# Side-chain replacements in a nanobody designed against a Francisella tularensis TolC family protein

The target is a TolC family protein from Francisella tularensis, and the sequence used may represent only one domain of it. The site is a helical surface that mixes aromatic and aliphatic side chains with polar ones. The binder is a nanobody (VHH) of 126 residues.

Target sequence: IYAKDEQTIITDTITAYFELLRAEQALKFQFANEAWNKKLYLTQKYQYNSGMVSYADFKTTAAQYRQAIADRVNAQRNFINAK

Starting nanobody sequence: QVQLVESGGGLVQAGDSLRLSCAASGRTFSSYAMGWFRQALGKEREFVAVINKGGGYTYYTDSVKGRFTISRDNAKNTVYLQMNSLKPEDTAVYYCARSRSASNQLYIDSSGYAYWGQGTQVTVSS

The two are predicted to dock like this:
Amino acid sequence: IYAKDEQTIITDTITAYFELLRAEQALKFQFANEAWNKKLYLTQKYQYNSGMVSYADFKTTAAQYRQAIADRVNAQRNFINAK
Amino acid sequence: QVQLVESGGGLVQAGDSLRLSCAASGRTFSSYAMGWFRQALGKEREFVAVINKGGGYTYYTDSVKGRFTISRDNAKNTVYLQMNSLKPEDTAVYYCARSRSASNQLYIDSSGYAYWGQGTQVTVSS
Repeated sequence: IYAKDEQTIITDTITAYFELLRAEQALKFQFANEAWNKKLYLTQKYQYNSGMVSYADFKTTAAQYRQAIADRVNAQRNFINAK
Repeated sequence: QVQLVESGGGLVQAGDSLRLSCAASGRTFSSYAMGWFRQALGKEREFVAVINKGGGYTYYTDSVKGRFTISRDNAKNTVYLQMNSLKPEDTAVYYCARSRSASNQLYIDSSGYAYWGQGTQVTVSS
């Protein structure tokens, strides 16, 4: 019983450490993904203003950039909470 | 029904190169992001690389950056993983996967992928 409780504490600590590593990797990726979606958004905004892409295509890209920002914010919160 | 078939694995020595291929069935390949994952014996499946549907954006796990290159040929419904400067630590079963949804969103977690190949073994001896 005592050995099981100690083993559970060790397991929980190891699990928390790996969860922190996963949260850090997720945050790093979400920053990169946001940067990519920002570039795509700015490119399509220019193309839309120049008549090269439809409003529907531009609106879709804008929504994807907004989603990427939200995903990065959520990943930041998750990383802070995992600390 | 989407089927993914990996090929190109094998036994090589450290420092060698291999190119993995993943052939996809179905007509909508070009609408989806594709990823490579790997699973070493006794370990959980881990992310290796992802490429967006148009091929213009790629992302890699840190341990393979500069050595591995993901690419795709939408006309052939095929995604590739060029693996250079192979290390024994790269020994694993390599899986290709297709994203769950047709979007520009990319995922480094396996939960973002709905279809998986059966895998191809890569073994790197020292």

The site comprises target residues Gln25, Ala26, Lys28, Phe29, Ala32, Asn33, Trp36, Leu40, Gln64 and Gln67. Numbering runs sequentially along each chain and follows no antibody convention.

All structures and outcomes here are computed, and none has been confirmed by experiment. Each round applies one or two replacements to the current lead, the best design so far, and compares the variant with it. The starting nanobody is the first lead, although the model cannot place it on the target with confidence.

## 1. p.Asn104Leu

Replacing Asn104 in the nanobody's CDR3 loop with leucine gives a variant that ranks lower. The change trades an amide, which can donate and accept hydrogen bonds, for a hydrophobic group of similar size. Neither design has a reliable pose, so no contact accounts for the drop. The starting design remains the lead.

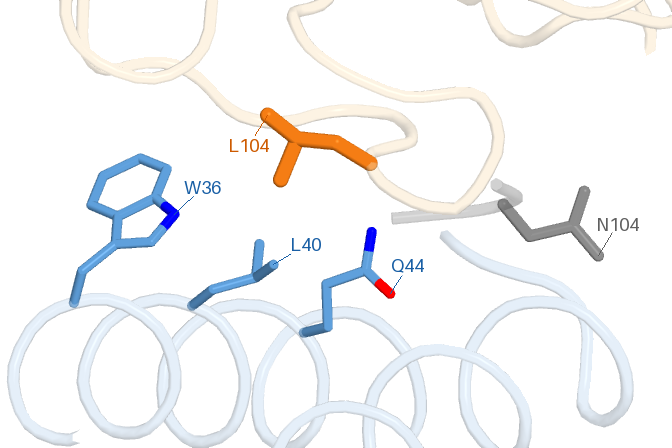
The p.Asn104Leu replacement near target Trp36, Leu40 and Gln44, with the old binder overlaid on the new pose, the old side chain in gray, the new one in orange and target residues in blue. Dashes in these pictures mark polar contacts in a single prediction; the text goes by what most predictions agree on, which may be fewer bonds.

## 2. p.Tyr57Ser

With p.Tyr57Ser in CDR2, predicted affinity falls. Serine keeps a hydroxyl group but gives up the aromatic ring and most of the reach of tyrosine. The placement of the binder is uncertain both before and after, which leaves the cause open. Tyr57 is retained.

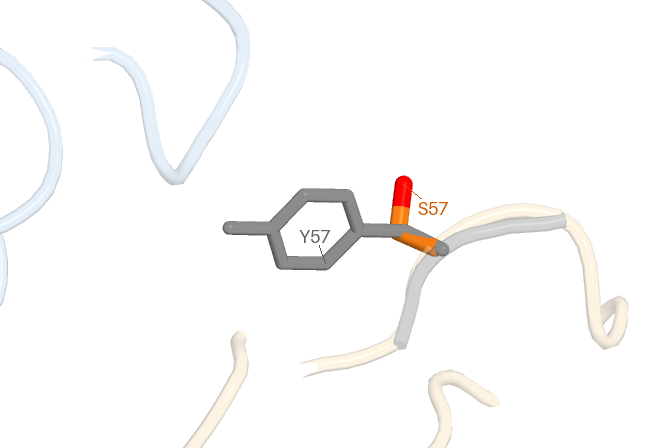
The p.Tyr57Ser replacement, with the old binder overlaid on the new pose and no target residue near enough to draw.

## 3. p.Tyr57Thr and p.Tyr59Gln

Together, p.Tyr57Thr and p.Tyr59Gln are predicted to weaken binding. Two CDR2 rings give way to smaller polar side chains, reducing the flat surface available for packing. There is still no dependable model of the complex, and the loss cannot be assigned to either replacement alone. Both are discarded.

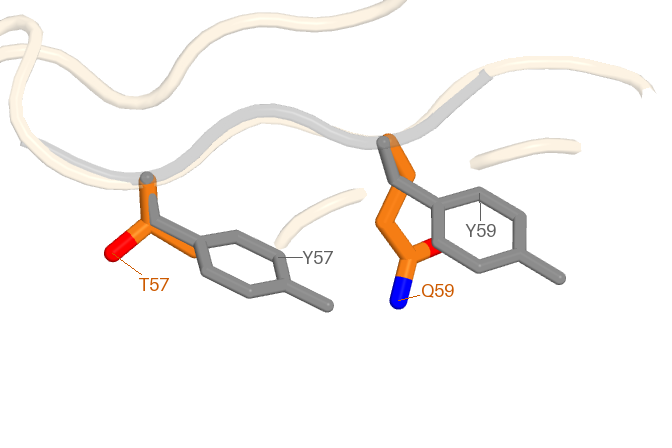
The p.Tyr57Thr and p.Tyr59Gln replacements, with the old binder overlaid on the new pose and no target residue within drawing range.

## 4. p.Tyr59Arg

The single CDR2 replacement p.Tyr59Arg ranks lower than the starting design. Arginine puts a flexible, positively charged chain in place of a rigid, neutral ring. The binding geometry remains unresolved, so contacts offer no explanation, and the lead is unchanged.

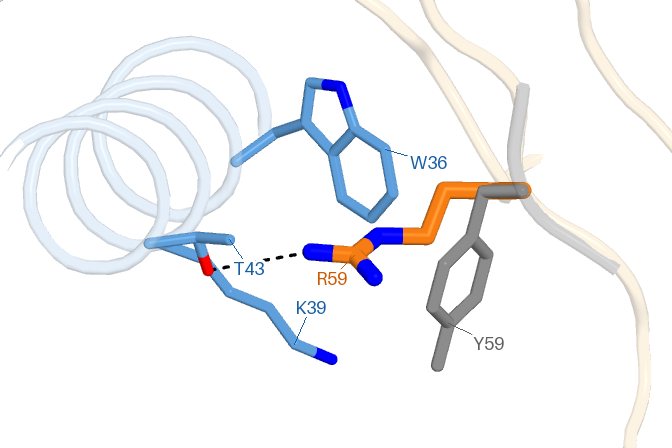
The p.Tyr59Arg replacement near target Trp36, Lys39 and Thr43, with the old binder overlaid on the new pose.

## 5. p.Tyr107Ser

Predicted affinity rises with p.Tyr107Ser in CDR3. The complex now has a credible pose, in which Ser107 only grazes target Phe29. So slight a contact is unlikely to explain the gain. More plausibly, removing the bulky ring lets the loop and its neighbors settle against the helix.

In this pose, binder Leu106 lies against target Phe29, and binder Ile108 against Gln25 and Phe29. Binder Asn104 hydrogen bonds to target Gln64. From CDR2, Tyr57 meets target Trp36, while Tyr59 rests on Phe29 and Ala32. The Ser107 variant becomes the current lead.

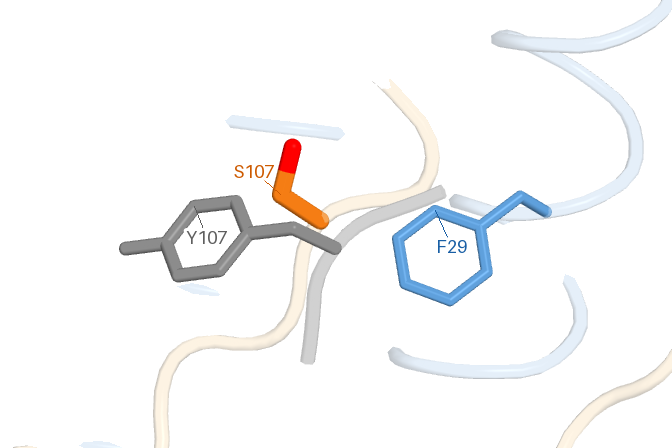
The p.Tyr107Ser replacement beside target Phe29.

## 6. p.Ile108Val

Shortening CDR3 residue 108 with p.Ile108Val is predicted to diminish binding sharply. In the lead, Ile108 packs against target Gln25 and Phe29, whereas the valine variant cannot be placed reliably. Valine keeps the branch at the beta carbon and is just one carbon smaller. The result suggests that the full length of isoleucine is needed to sit snugly against the target ring. Ile108 stays.

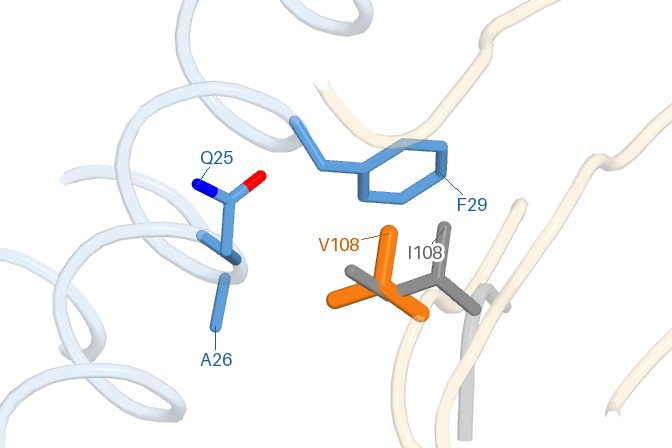
The p.Ile108Val replacement with target Gln25, Ala26 and Phe29.

## 7. p.Ile108Trp

Enlarging the same residue with p.Ile108Trp yields a design that ranks far lower. The isoleucine contacts with target Gln25 and Phe29 give way to an uncertain pose. Tryptophan offers ample nonpolar surface, but its broad, rigid ring system may not fit the space. Taken with the valine result, this implies that fit matters more here than hydrophobicity alone. The replacement is dropped.

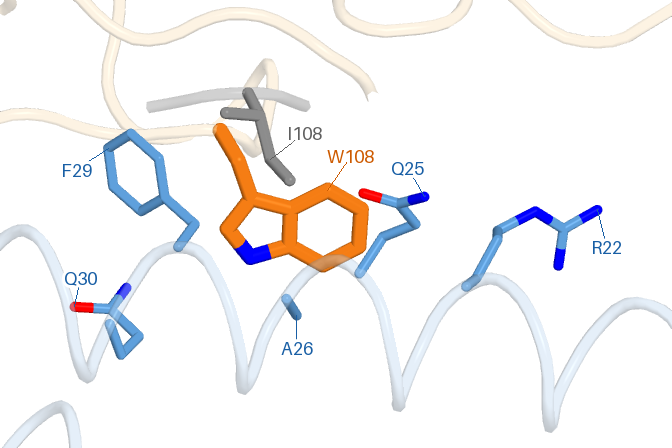
The p.Ile108Trp replacement among target Arg22, Gln25, Ala26, Phe29 and Gln30.

## 8. p.Asn104Gly

Predicted affinity falls steeply with p.Asn104Gly in CDR3. Asn104 in the lead both hydrogen bonds to target Gln64 and packs against it, while the glycine variant has no trustworthy pose. Two amides are natural hydrogen-bonding partners, and glycine has no side chain to offer. It also adds backbone flexibility, which may loosen the loop. Asn104 is kept.

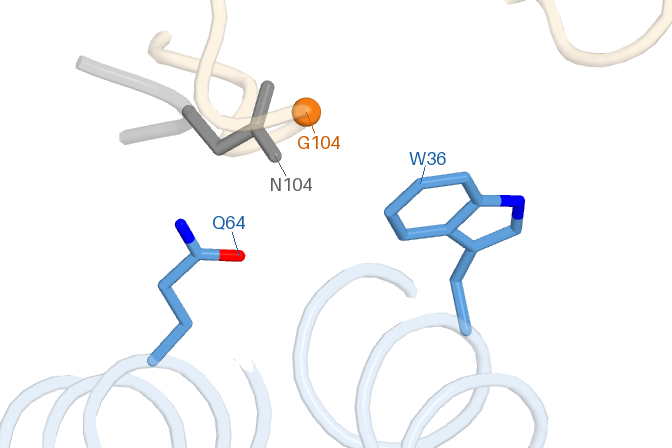
The p.Asn104Gly replacement with target Trp36 and Gln64.

## 9. p.Asn104Gln

The conservative replacement p.Asn104Gln is predicted to weaken binding substantially. Glutamine carries the same amide on a chain one methylene longer, yet the model loses confidence in the pose that held the contact with target Gln64. Leucine, glycine and glutamine have each fared worse than asparagine. A short polar side chain therefore seems to suit this position, either for reaching the target or for shaping CDR3. The lead does not change.

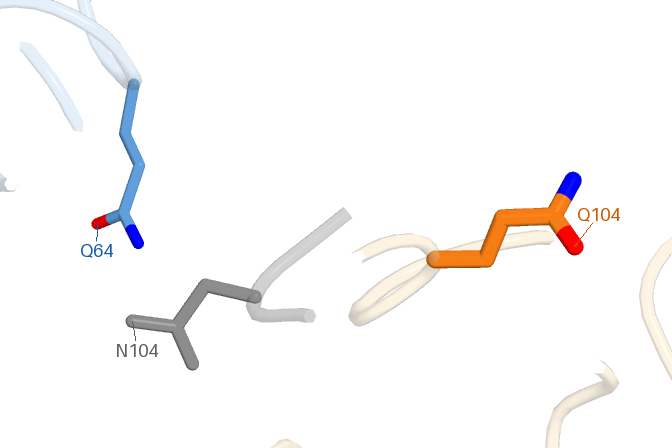
The p.Asn104Gln replacement near target Gln64, with the variant overlaid on the earlier design's pose.

## 10. p.Tyr59Leu and p.Leu106Phe

Combining p.Tyr59Leu in CDR2 with p.Leu106Phe in CDR3 gives a variant that ranks much lower. Both original residues lean on target Phe29, and Tyr59 also covers Ala32. After the change, no reliable pose remains. Removing a ring from one neighbor of Phe29 and adding a ring to another may spoil the fit around it, but the two effects cannot be separated. Neither is carried forward.

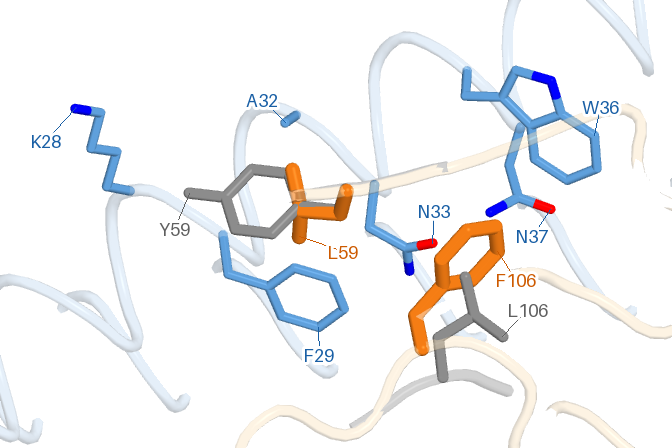
The p.Tyr59Leu and p.Leu106Phe replacements with target Lys28, Phe29, Ala32, Asn33, Trp36 and Asn37, with the variant overlaid on the earlier design's pose.

## 11. p.Tyr57Phe

The CDR2 replacement p.Tyr57Phe is predicted to strengthen binding. Tyr57 packs only on target Trp36, whereas Phe57 also reaches Phe29, Ala32 and Asn33. The backbone of neighboring binder Gly56 gains a hydrogen bond to Trp36 as well.

The two side chains differ only by a hydroxyl group. Its removal probably lets the ring lie closer along the helix, between the target's two aromatic residues, without the cost of burying a polar group. Phe57 joins Ser107 in the current lead.

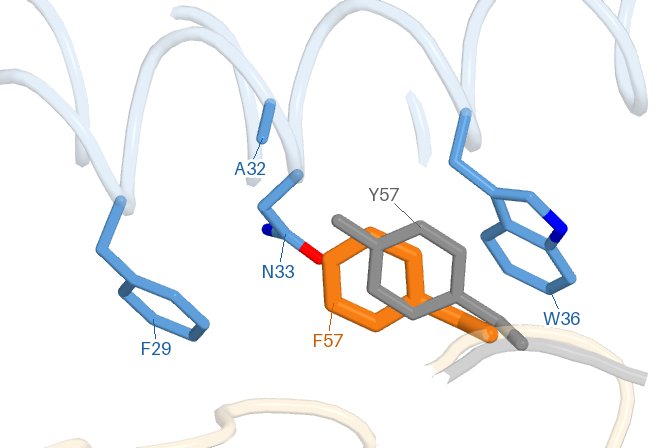
The p.Tyr57Phe replacement with target Phe29, Ala32, Asn33 and Trp36.

## 12. p.Phe57Gln and p.Leu106Val

The variant carrying p.Phe57Gln in CDR2 and p.Leu106Val in CDR3 ranks higher. Gln57 gives up the ring's packing on target Phe29, Ala32 and Asn33, but it stays against Trp36 and forms a hydrogen bond to Asn33. Val106 packs on Phe29, as leucine did. Elsewhere, binder Asn104 no longer packs on target Gln64, and binder Ile108 loses its packing on Gln25.

The gain thus comes despite less extensive packing. Glutamine may suit position 57 because it is long enough to lie along Trp36 while presenting an amide to Asn33, a reach that serine and threonine lack. The more compact valine may also fit better beside Phe29. Neither replacement is tested alone, so the credit belongs to the pair, and both enter the current lead.

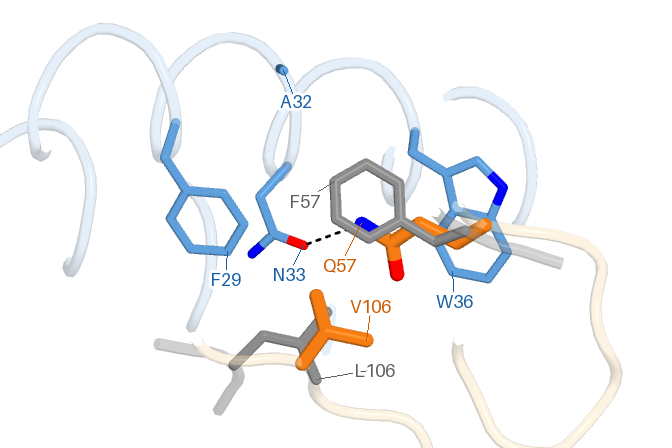
The p.Phe57Gln and p.Leu106Val replacements with target Phe29, Ala32, Asn33 and Trp36.

## 13. p.Tyr59Ser

With p.Tyr59Ser in CDR2, predicted affinity falls markedly. In the current lead, Tyr59 packs on target Phe29 and Ala32 and hydrogen bonds to the backbone of Phe29. The serine variant cannot be positioned with confidence. Serine also has a hydroxyl, but it is probably too short to reach that backbone and has no ring to cover the nonpolar patch. Tyr59 is retained.

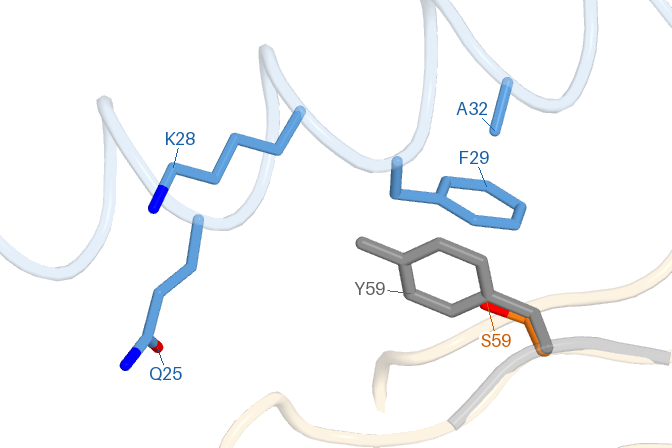
The p.Tyr59Ser replacement with target Gln25, Lys28, Phe29 and Ala32, with the variant overlaid on the earlier design's pose.

## 14. p.Ser110Glu

Introducing p.Ser110Glu into CDR3 leaves the ranking essentially unchanged. Neither serine nor glutamate makes a consistent contact with the target. The position presumably lies outside the interface, where added length and negative charge matter little. The lead keeps Ser110.

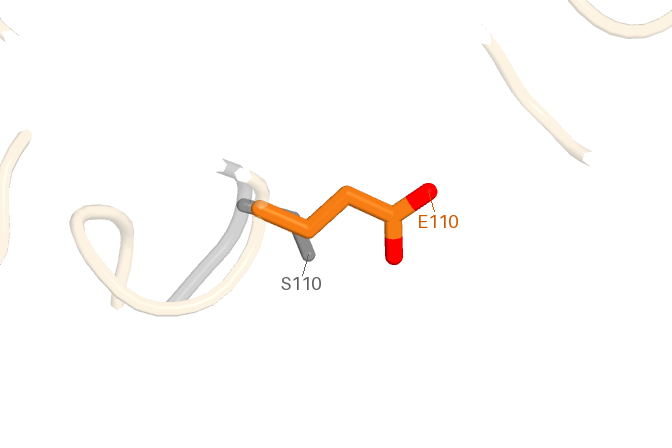
The p.Ser110Glu replacement, with no target residue close enough to appear.

## 15. p.Ile108Leu

The isomeric CDR3 replacement p.Ile108Leu is predicted to diminish binding greatly. Ile108 packs on target Phe29 in the lead, and with leucine the pose becomes unreliable. The two side chains have nearly the same volume, but leucine branches one carbon farther from the backbone. Smaller, larger and equally sized alternatives all rank far lower, which points to a need for the particular shape of isoleucine. Ile108 remains.

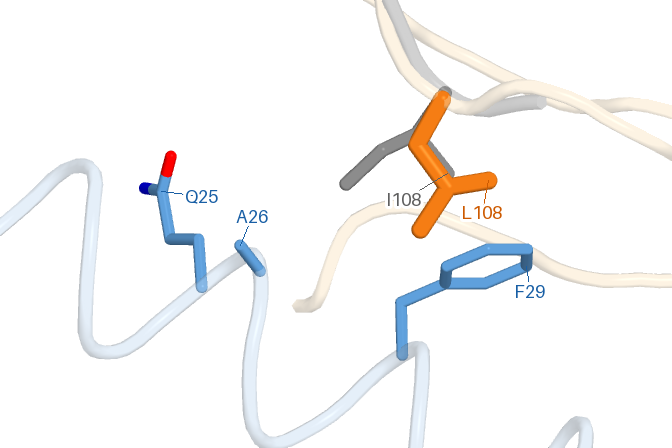
The p.Ile108Leu replacement with target Gln25, Ala26 and Phe29, with the variant overlaid on the earlier design's pose.

## 16. p.Gly56Asp

Predicted affinity holds about steady with p.Gly56Asp in CDR2. Both glycine and aspartate hydrogen bond to target Trp36 through their backbone. A main-chain interaction can survive a change of side chain as long as the loop keeps its shape, which likely explains the tolerance. The carboxylate adds no contact of its own, and Gly56 stays in the lead.

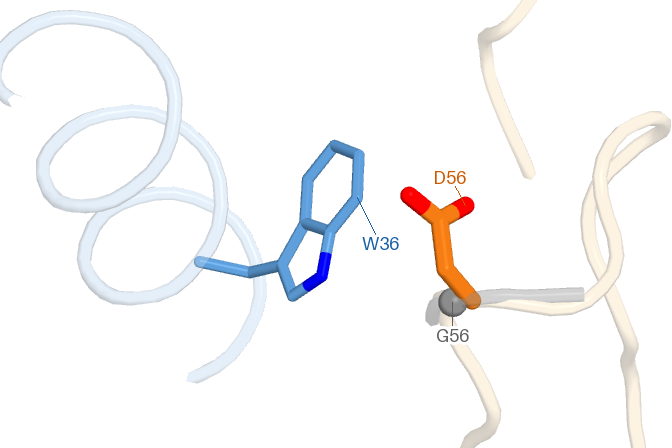
The p.Gly56Asp replacement beside target Trp36.

## 17. p.Tyr59His

The CDR2 variant p.Tyr59His ranks far lower than the current lead. Tyrosine supplies packing on target Phe29 and Ala32 and a hydrogen bond to the Phe29 backbone, whereas histidine leaves the placement in doubt. Histidine is aromatic and can form hydrogen bonds, but it is shorter and more polar. The position appears to need both the broad ring of tyrosine and the hydroxyl at its tip, consistent with the other replacements tried there. Tyr59 is kept.

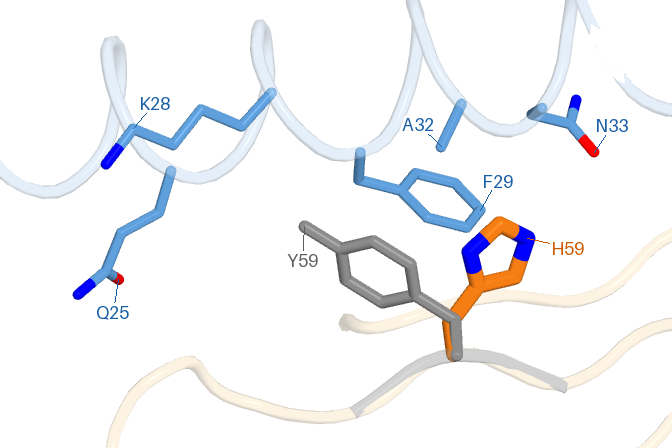
The p.Tyr59His replacement with target Gln25, Lys28, Phe29, Ala32 and Asn33, with the variant overlaid on the earlier design's pose.

## The best design and what the target favors

The best design is the lead from round 12, which differs from the start by p.Tyr57Gln, p.Leu106Val and p.Tyr107Ser. It ranks far higher than the starting nanobody, although its predicted interface is only moderately confident.

Final nanobody sequence: QVQLVESGGGLVQAGDSLRLSCAASGRTFSSYAMGWFRQALGKEREFVAVINKGGGQTYYTDSVKGRFTISRDNAKNTVYLQMNSLKPEDTAVYYCARSRSASNQVSIDSSGYAYWGQGTQVTVSS

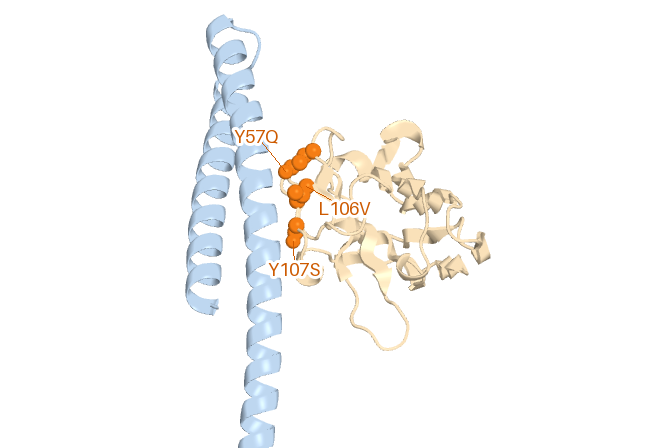
The whole final complex, with the target in pale blue, the binder in pale orange and the side chains that differ from the start as orange spheres.

The predictions favor a binder that gathers closely fitting side chains around target Phe29. Binder Tyr59, Val106 and Ile108 all pack on this residue, with Tyr59 also covering Ala32 and hydrogen bonding to the Phe29 backbone. Position 59 calls for tyrosine and position 108 for isoleucine. Position 106 accommodates an aliphatic residue, leucine or valine, and position 107 does better with a small serine than with tyrosine.

Farther along the helix, the models favor a side chain at binder position 57 that is long enough to rest on target Trp36. Phenylalanine does so with broad packing, while glutamine, tested together with Val106, adds a hydrogen bond to Asn33. Binder residue 56 engages Trp36 through its backbone and tolerates glycine or aspartate. Framework Asp62 forms a salt bridge with target Lys28, although no round tests its contribution.

The predictions argue against replacing binder Tyr59 or Ile108, even with close chemical relatives, and against a short polar residue at position 57. They also favor keeping Asn104, although it is not among the final contacts and its alternatives are tested only in earlier designs. Adding a negative charge at binder position 56 or 110 brings no predicted benefit.